Scientist: The target is a cyclic nucleotide-binding domain-containing protein: MIINTPDPADYWSCLIRRGMLHSETEAIEHWKLAPQQSMALGDQGVHEAFIILSGQVDIEGRKLSAGSVLLAPAQDQGTLRAETETILLSVRTYPQTVTSNLPPRVPELPESERAI

The starting minibinder is: GGKKLTFEDIQNALSLASKAVFKFYAGEDVDVKEVILKIIDYFEEKYKDSKKARKHVKRAKKALKEAKDPDESLNVLRALIKKLQKALR

Here is the predicted structure of the unmutated complex.
Amino acid sequence: MIINTPDPADYWSCLIRRGMLHSETEAIEHWKLAPQQSMALGDQGVHEAFIILSGQVDIEGRKLSAGSVLLAPAQDQGTLRAETETILLSVRTYPQTVTSNLPPRVPELPESERAI
Amino acid sequence: GGKKLTFEDIQNALSLASKAVFKFYAGEDVDVKEVILKIIDYFEEKYKDSKKARKHVKRAKKALKEAKDPDESLNVLRALIKKLQKALR
Repeated sequence: MIINTPDPADYWSCLIRRGMLHSETEAIEHWKLAPQQSMALGDQGVHEAFIILSGQVDIEGRKLSAGSVLLAPAQDQGTLRAETETILLSVRTYPQTVTSNLPPRVPELPESERAI
Repeated sequence: GGKKLTFEDIQNALSLASKAVFKFYAGEDVDVKEVILKIIDYFEEKYKDSKKARKHVKRAKKALKEAKDPDESLNVLRALIKKLQKALR
């Protein structure tokens, strides 16, 4: 069991990296956006699912709030703009077109990376 | 005062690195270490007046040389950004 907690003072934390899951998950990231701060979506080679934990965002003219999930496929592009201070997770996965080319999963995580 | 690590610098760095890793796995001729090294060089120049930042950059460059695949290279950059957020706060 691993527990990772983001530092609330940081803009960004990587909570899960590929070696921690038995999957094509590239990472799970935590982001803190100031009011009116923009985040570009897409053109990174990964599918993203954004989970809004707190705050409100505008995405392509739609308003989303806490509890909402936005799926941004790798081929799409867009801009997410925080209307208020916003905390969100980004679940990043490799597209099916490259999953067979990924390196084999590394062995079990070393004990130093296993937390409570 | 010193220069602070910005949200834009973090997002741009991670986006460039992620795109390079994807292109590599898509079969393109991309030198992922070179892309990530240029990103690290950007941080090195921007924060050259910070003793803590210089220390973290030096460690990141060593780890990058030893990275065995693009995933490890990307994780070197992630570790550096985590350290820089604390050091430049």

Colleague: All the structures and outcomes here are computed predictions, not laboratory measurements.

Scientist: The first step is I10R. In the binder's helix 1, I10 rests against target Y11, W12 and W31. Does arginine favour binding or disfavour it?

Colleague: It is predicted to disfavour it heavily. No reliable bound arrangement emerges, so there are no new contacts to read. A long, charged side chain probably fits poorly in this aromatic patch.

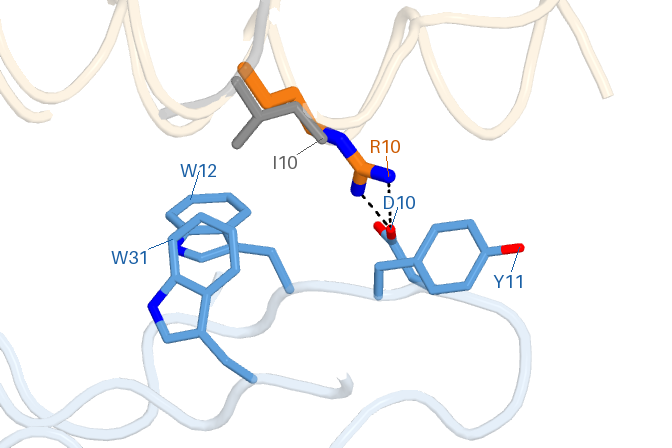
I10R, with the old side chain gray, the new one orange, and target D10, Y11, W12 and W31 blue. Dashes in these pictures mark polar contacts in a single prediction; the text follows the consensus of the predictions, so the two can differ.

Scientist: On the same helix, S18 hydrogen-bonds to target E26, R92 and the Q44 backbone. What does S18F do to the bound state?

Colleague: Its predicted stability is about the same, so the start remains the running best. The ring contacts target E26, Q44, V46 and Y94, and that packing may just repay the lost hydrogen bonds.

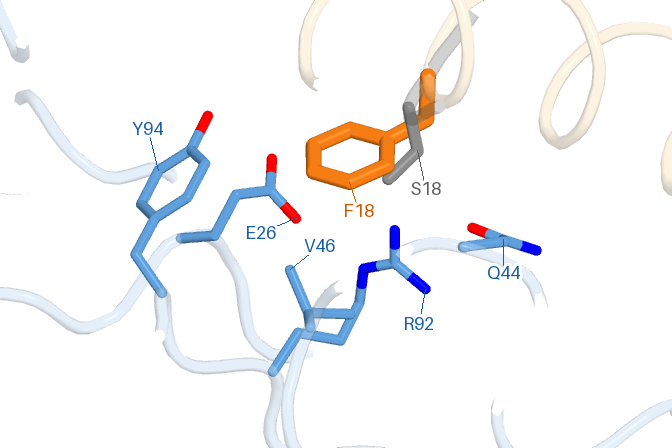
S18F beside target E26, Q44, V46, R92 and Y94.

Scientist: Binder L14 touches target W12 and W31, while I81, in helix 4, also meets W12. Would L14I with I81K compromise the binder's hold?

Colleague: Yes, the modelled hold loosens. Binder K81 stays against target W12, bonds to its backbone and pairs with D10, but binder I14 and I10 no longer reach target W31. Poorer aromatic packing may outweigh the polar gains, though neither change is isolated.

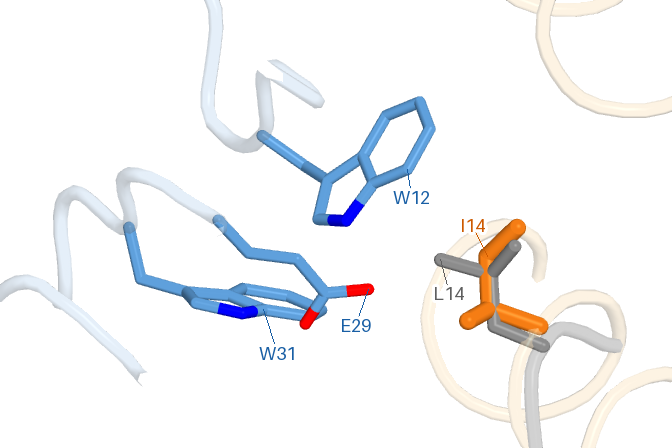
L14I near target W12, E29 and W31.

Scientist: How does S18L, replacing the serine bonded to target E26, R92 and Q44, affect the thermodynamic favourability of binding?

Colleague: It goes down in the prediction. Leucine lies against target E26, Q44, V46 and R92, perhaps covering charged groups without satisfying them. The contacts don't settle why phenylalanine is better tolerated.

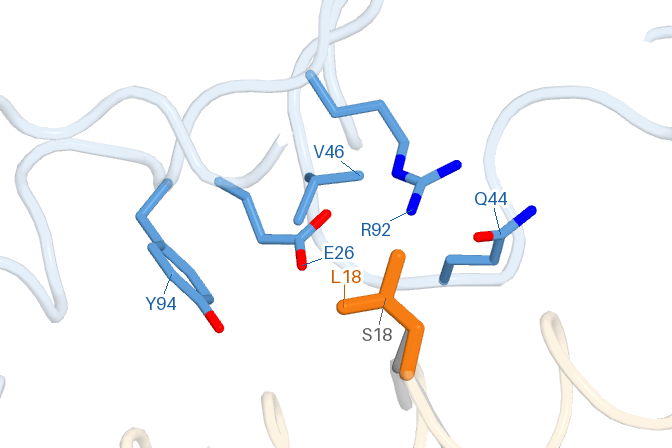
S18L among target E26, Q44, V46 and R92.

Scientist: Next come I10A and R78I. Binder I10 touches target Y11, W12 and W31. In helix 4, R78 lies on target W12 and C14 and pairs with E26, close to the like-charged R92. Does this variant weaken or strengthen the association?

Colleague: It weakens the computed association. Binder A10 keeps only target Y11, while I78 contacts target W12, C14 and R17 with no salt bridge. Either loss could be responsible.

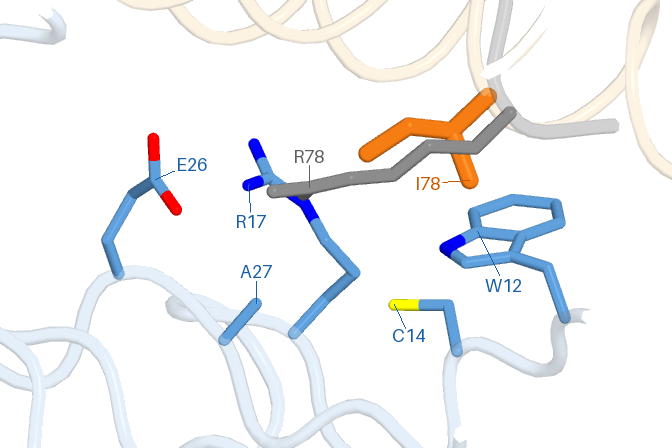
R78I with target W12, C14, R17 and E26.

Scientist: Does the binder bind better with R78Y alone, replacing that arginine by target W12, C14 and E26?

Colleague: Yes, predicted binding improves, and this becomes the running best. Tyrosine fits against target W12, C14, R17 and A27. Its broad ring, and the removal of a positive charge near target R92, plausibly more than cover the lost salt bridge.

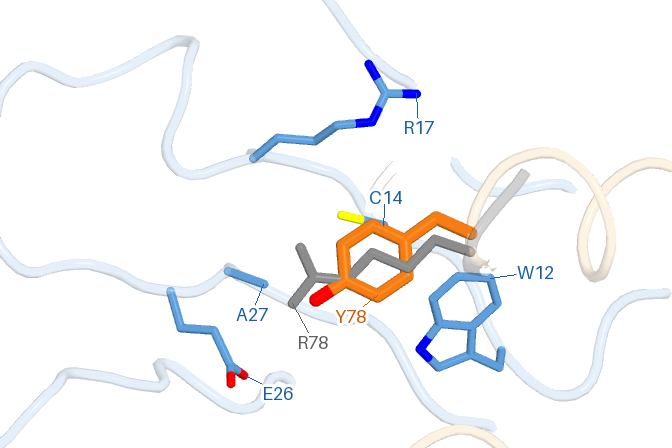
R78Y with target W12, C14, R17, E26 and A27.

Scientist: Keeping Y78, the next step makes L14M, F22M and A26F in helix 1. Binder L14 meets target W12 and W31, F22 covers target G45, P95 and V98, and A26 only grazes V98. Is binding favoured or disfavoured?

Colleague: Strongly disfavoured, the prediction says. Yet both methionines keep the old partners, M22 adds target V46 and Y94, and F26 settles on target V98. The contacts don't explain the drop, though holding flexible methionines still may carry a cost.

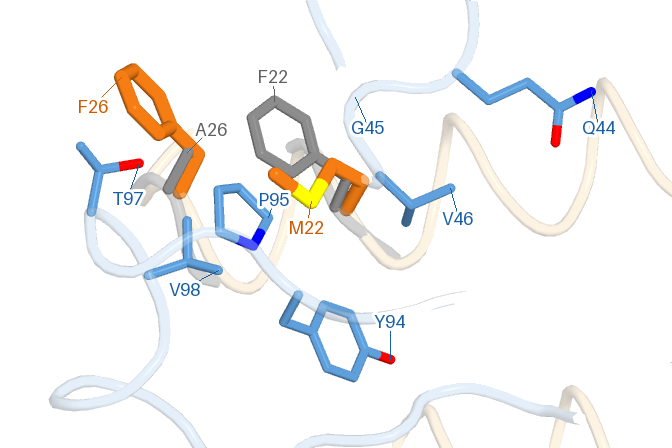
F22M and A26F near target G45, V46, Y94, P95 and V98.

Scientist: Binder T6, in a loop, brushes target Y11, and F22 sits over target G45, P95 and V98. How would you characterise the impact of T6Y with F22K on the bound state?

Colleague: It is predicted to be destabilised. Binder Y6 still hardly reaches the target, while K22 contacts target G45, Y94 and V98 but not P95. Lysine probably suits this largely nonpolar surface less than a ring does, although the two changes can't be separated.

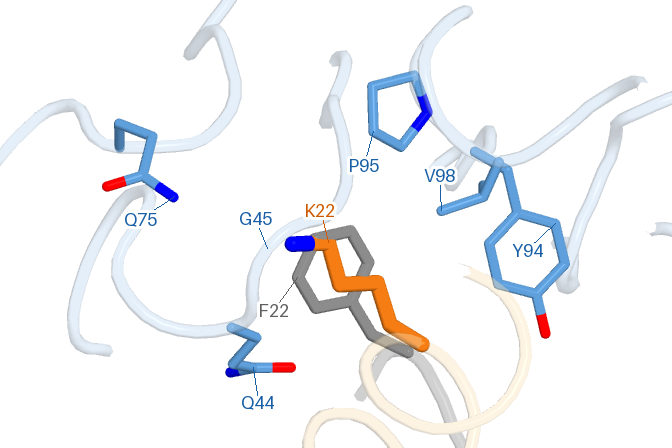
F22K beside target G45, Y94, P95 and V98.

Scientist: In helix 4, Y78 touches target W12, C14, R17 and A27, and Q85 contacts target D10 and bonds to the backbone of Y11 and W12. Would Y78N with Q85R compromise the hold?

Colleague: Yes, the expected hold is far weaker. Binder N78 retains only target W12. R85 pairs with target D10 and bonds to the A9 backbone, but gives up glutamine's backbone bonds. Losing those and the ring's packing may both matter.

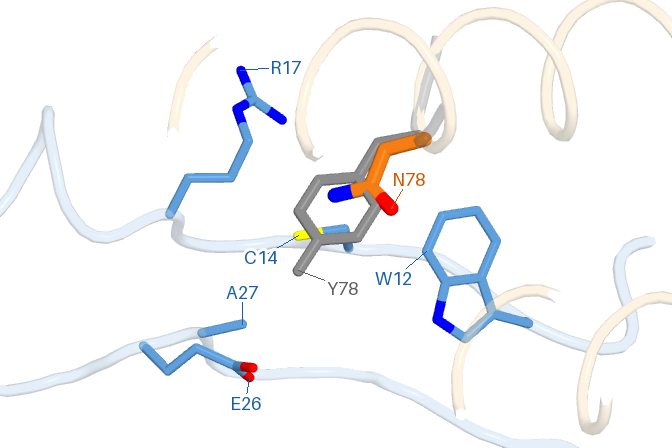
Y78N near target W12, C14, R17 and A27.

Scientist: Now take Q11K, S18K and D49E. Binder Q11 touches target W31 and bonds to the S38 backbone, S18 bonds to target E26 and R92 and touches Q44, and the loop residue D49 has no steady partner. What happens to the favourability of binding?

Colleague: It is computed to go up, and all three join the running best. Binder K11 keeps glutamine's contacts and E49 still lacks a partner. K18 forms salt bridges with target E26 and E29, despite the nearby positive R92. Reaching those acids is the likeliest gain, but no variant isolates it.

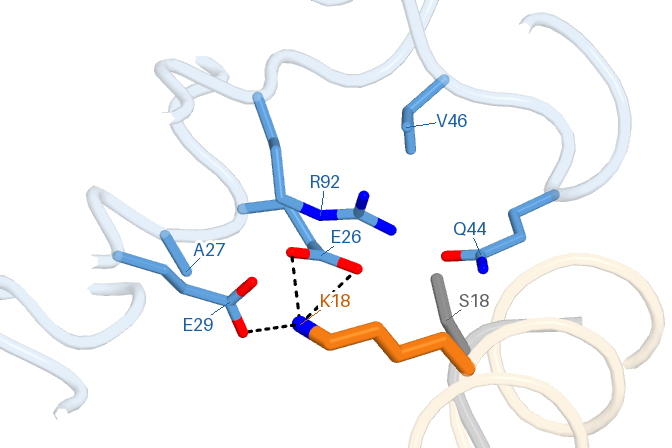
S18K among target E26, E29, Q44 and R92.

Scientist: Binder K19 lies along target D43 and Q44, pairing with D43. Y25 contacts target Y94, L102 and P103, with a backbone bond to N101, and K82 skims target W12. Do K19Y, Y25A and K82W strengthen or weaken the association?

Colleague: They greatly weaken the modelled association. Binder Y19 keeps only target Q44. A25 touches target V98 and L102 and keeps the backbone bond, but loses Y94 and P103. Binder W82 makes little contact, and K18 loses its bridge to target E26. Lost charge pairs and lost packing probably add up.

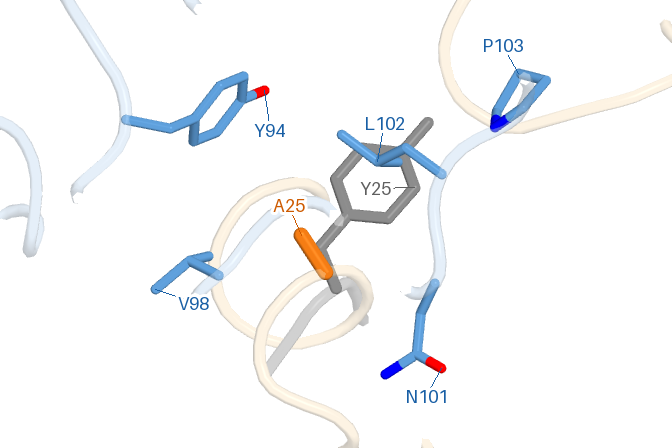
Y25A with target Y94, V98, N101, L102 and P103.

Scientist: Binder Y78 now rests on target W12 and C14. Is binding better with the reversal, Y78R?

Colleague: No, it is predicted to be worse. Arginine keeps those contacts and regains target E26, but binder K18 loses its own bridge to that glutamate. The two positive side chains seem to compete, whereas tyrosine leaves the acid available.

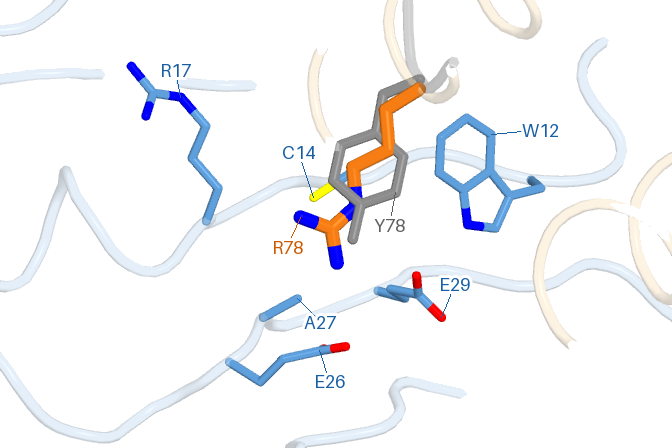
Y78R beside target W12, C14, E26 and E29.

Scientist: Binder I10 meets target Y11, W12 and W31, and N75, in helix 4, touches target R17. Does I10V with N75D favour binding or disfavour it?

Colleague: It favours predicted binding, and both changes pass into the running best. Valine keeps target W12 and W31, while the backbone of binder L5 bonds to target Y11. Aspartate forms salt bridges with target R17 and R105. That charge match seems the likelier benefit, though valine may contribute.

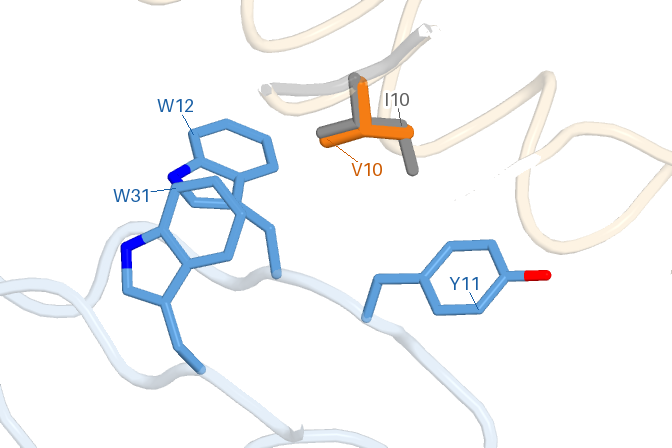
I10V against target Y11, W12 and W31.

Scientist: What is the impact on the bound state of D75S, which replaces the aspartate paired with target R17 and R105?

Colleague: The modelled complex is greatly destabilised. Serine hydrogen-bonds to target R17, but the salt bridges are gone, and a new one between binder K86 and target D10 doesn't compensate. As a lone change, this suggests that position 75 benefits from negative charge beyond mere polarity.

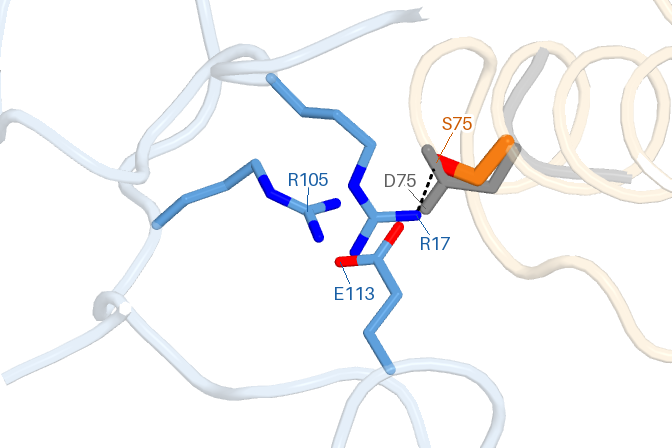
D75S near target R17, R105 and E113.

Scientist: A turn along helix 4, A79 only just reaches target E113. Would A79S compromise the hold?

Colleague: Unlikely; the predicted hold stays about the same, and the running best keeps alanine. Serine also just brushes target E113, so its hydroxyl apparently finds little to do.

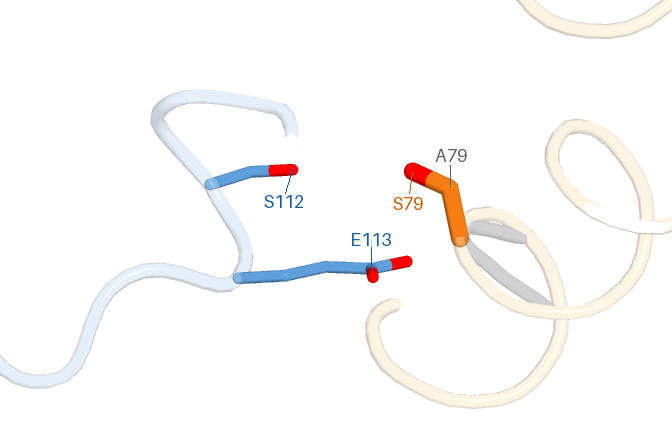
A79S beside target S112 and E113.

Scientist: Consider L14V, D71K and I81V. Binder L14 touches target W12 and W31, and I81 also meets W12. In helix 4, D71 pairs with target R18 and R105, and its backbone bonds to R105. How is the favourability of binding affected?

Colleague: It falls steeply in the prediction. The valines keep their partners, but binder K71 loses the salt bridges and sits near the positive target R17. Binder K18 also loses its bridge to target E26. Charge reversal is a plausible cause, though the smaller valines may share the blame.

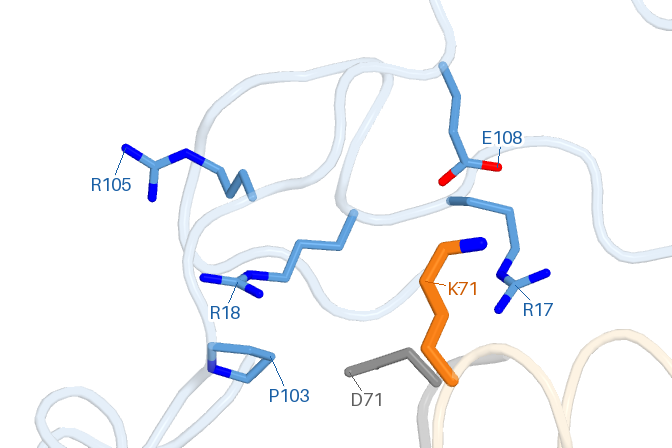
D71K among target R17, R18, P103 and R105.

Scientist: Binder K19 pairs with target D43 and touches Q44, while D71 pairs with target R18 and R105. Does K19N with D71E weaken or strengthen the association?

Colleague: It sharply weakens the computed association. Binder N19 bonds to the backbone of target D43, without a salt bridge. E71 pairs with target R17 and R18 but merely touches R105, and binder K18 loses its bridge to target E26. Lost charge pairs on helix 1 or the longer acid's fit could be at fault.

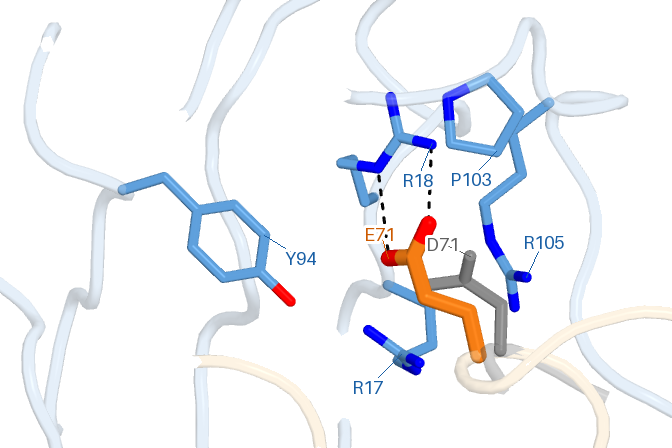
D71E near target R17, R18 and R105.

Scientist: Which design is best overall?

Colleague: The one carrying I10V, Q11K, S18K, D49E, N75D and R78Y. It has a confidently modelled interface and is predicted to bind far better than the start: GGKKLTFEDVKNALSLAKKAVFKFYAGEDVDVKEVILKIIDYFEEKYKESKKARKHVKRAKKALKEAKDPDESLDVLYALIKKLQKALR

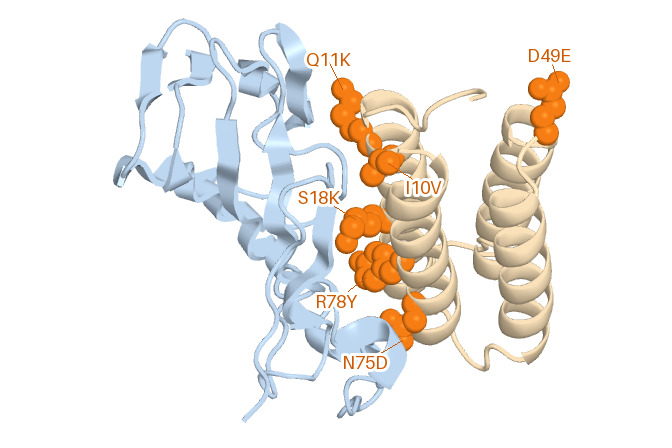
The final complex, with the target pale blue, the binder pale orange and the side chains that differ from the start as orange spheres.

Scientist: So what does this target want from a binder?

Colleague: The predictions favour nonpolar packing around target W12 and W31, supplied by binder F7, V10, L14, Y78 and I81, with tyrosine preferred to arginine at 78. The rings of binder F22 and Y25 cover a second patch, from target Y94 to P103.

Around that packing, they favour matched charges. Binder K18 faces target E26 and E29, K19 faces target D43, and the aspartates at 71 and 75 face target R17, R18 and R105. At the binder's end, Q85 bonds to the target's backbone, and R89, never varied, pairs with target D7 and D10.

The clearest things to avoid in the binder, from single changes, are arginine at 10, leucine at 18 and serine in place of aspartate at 75. The predictions also discourage replacing L14, K19, F22, Y25, D71, I81 or Q85, though that evidence comes only from combined changes.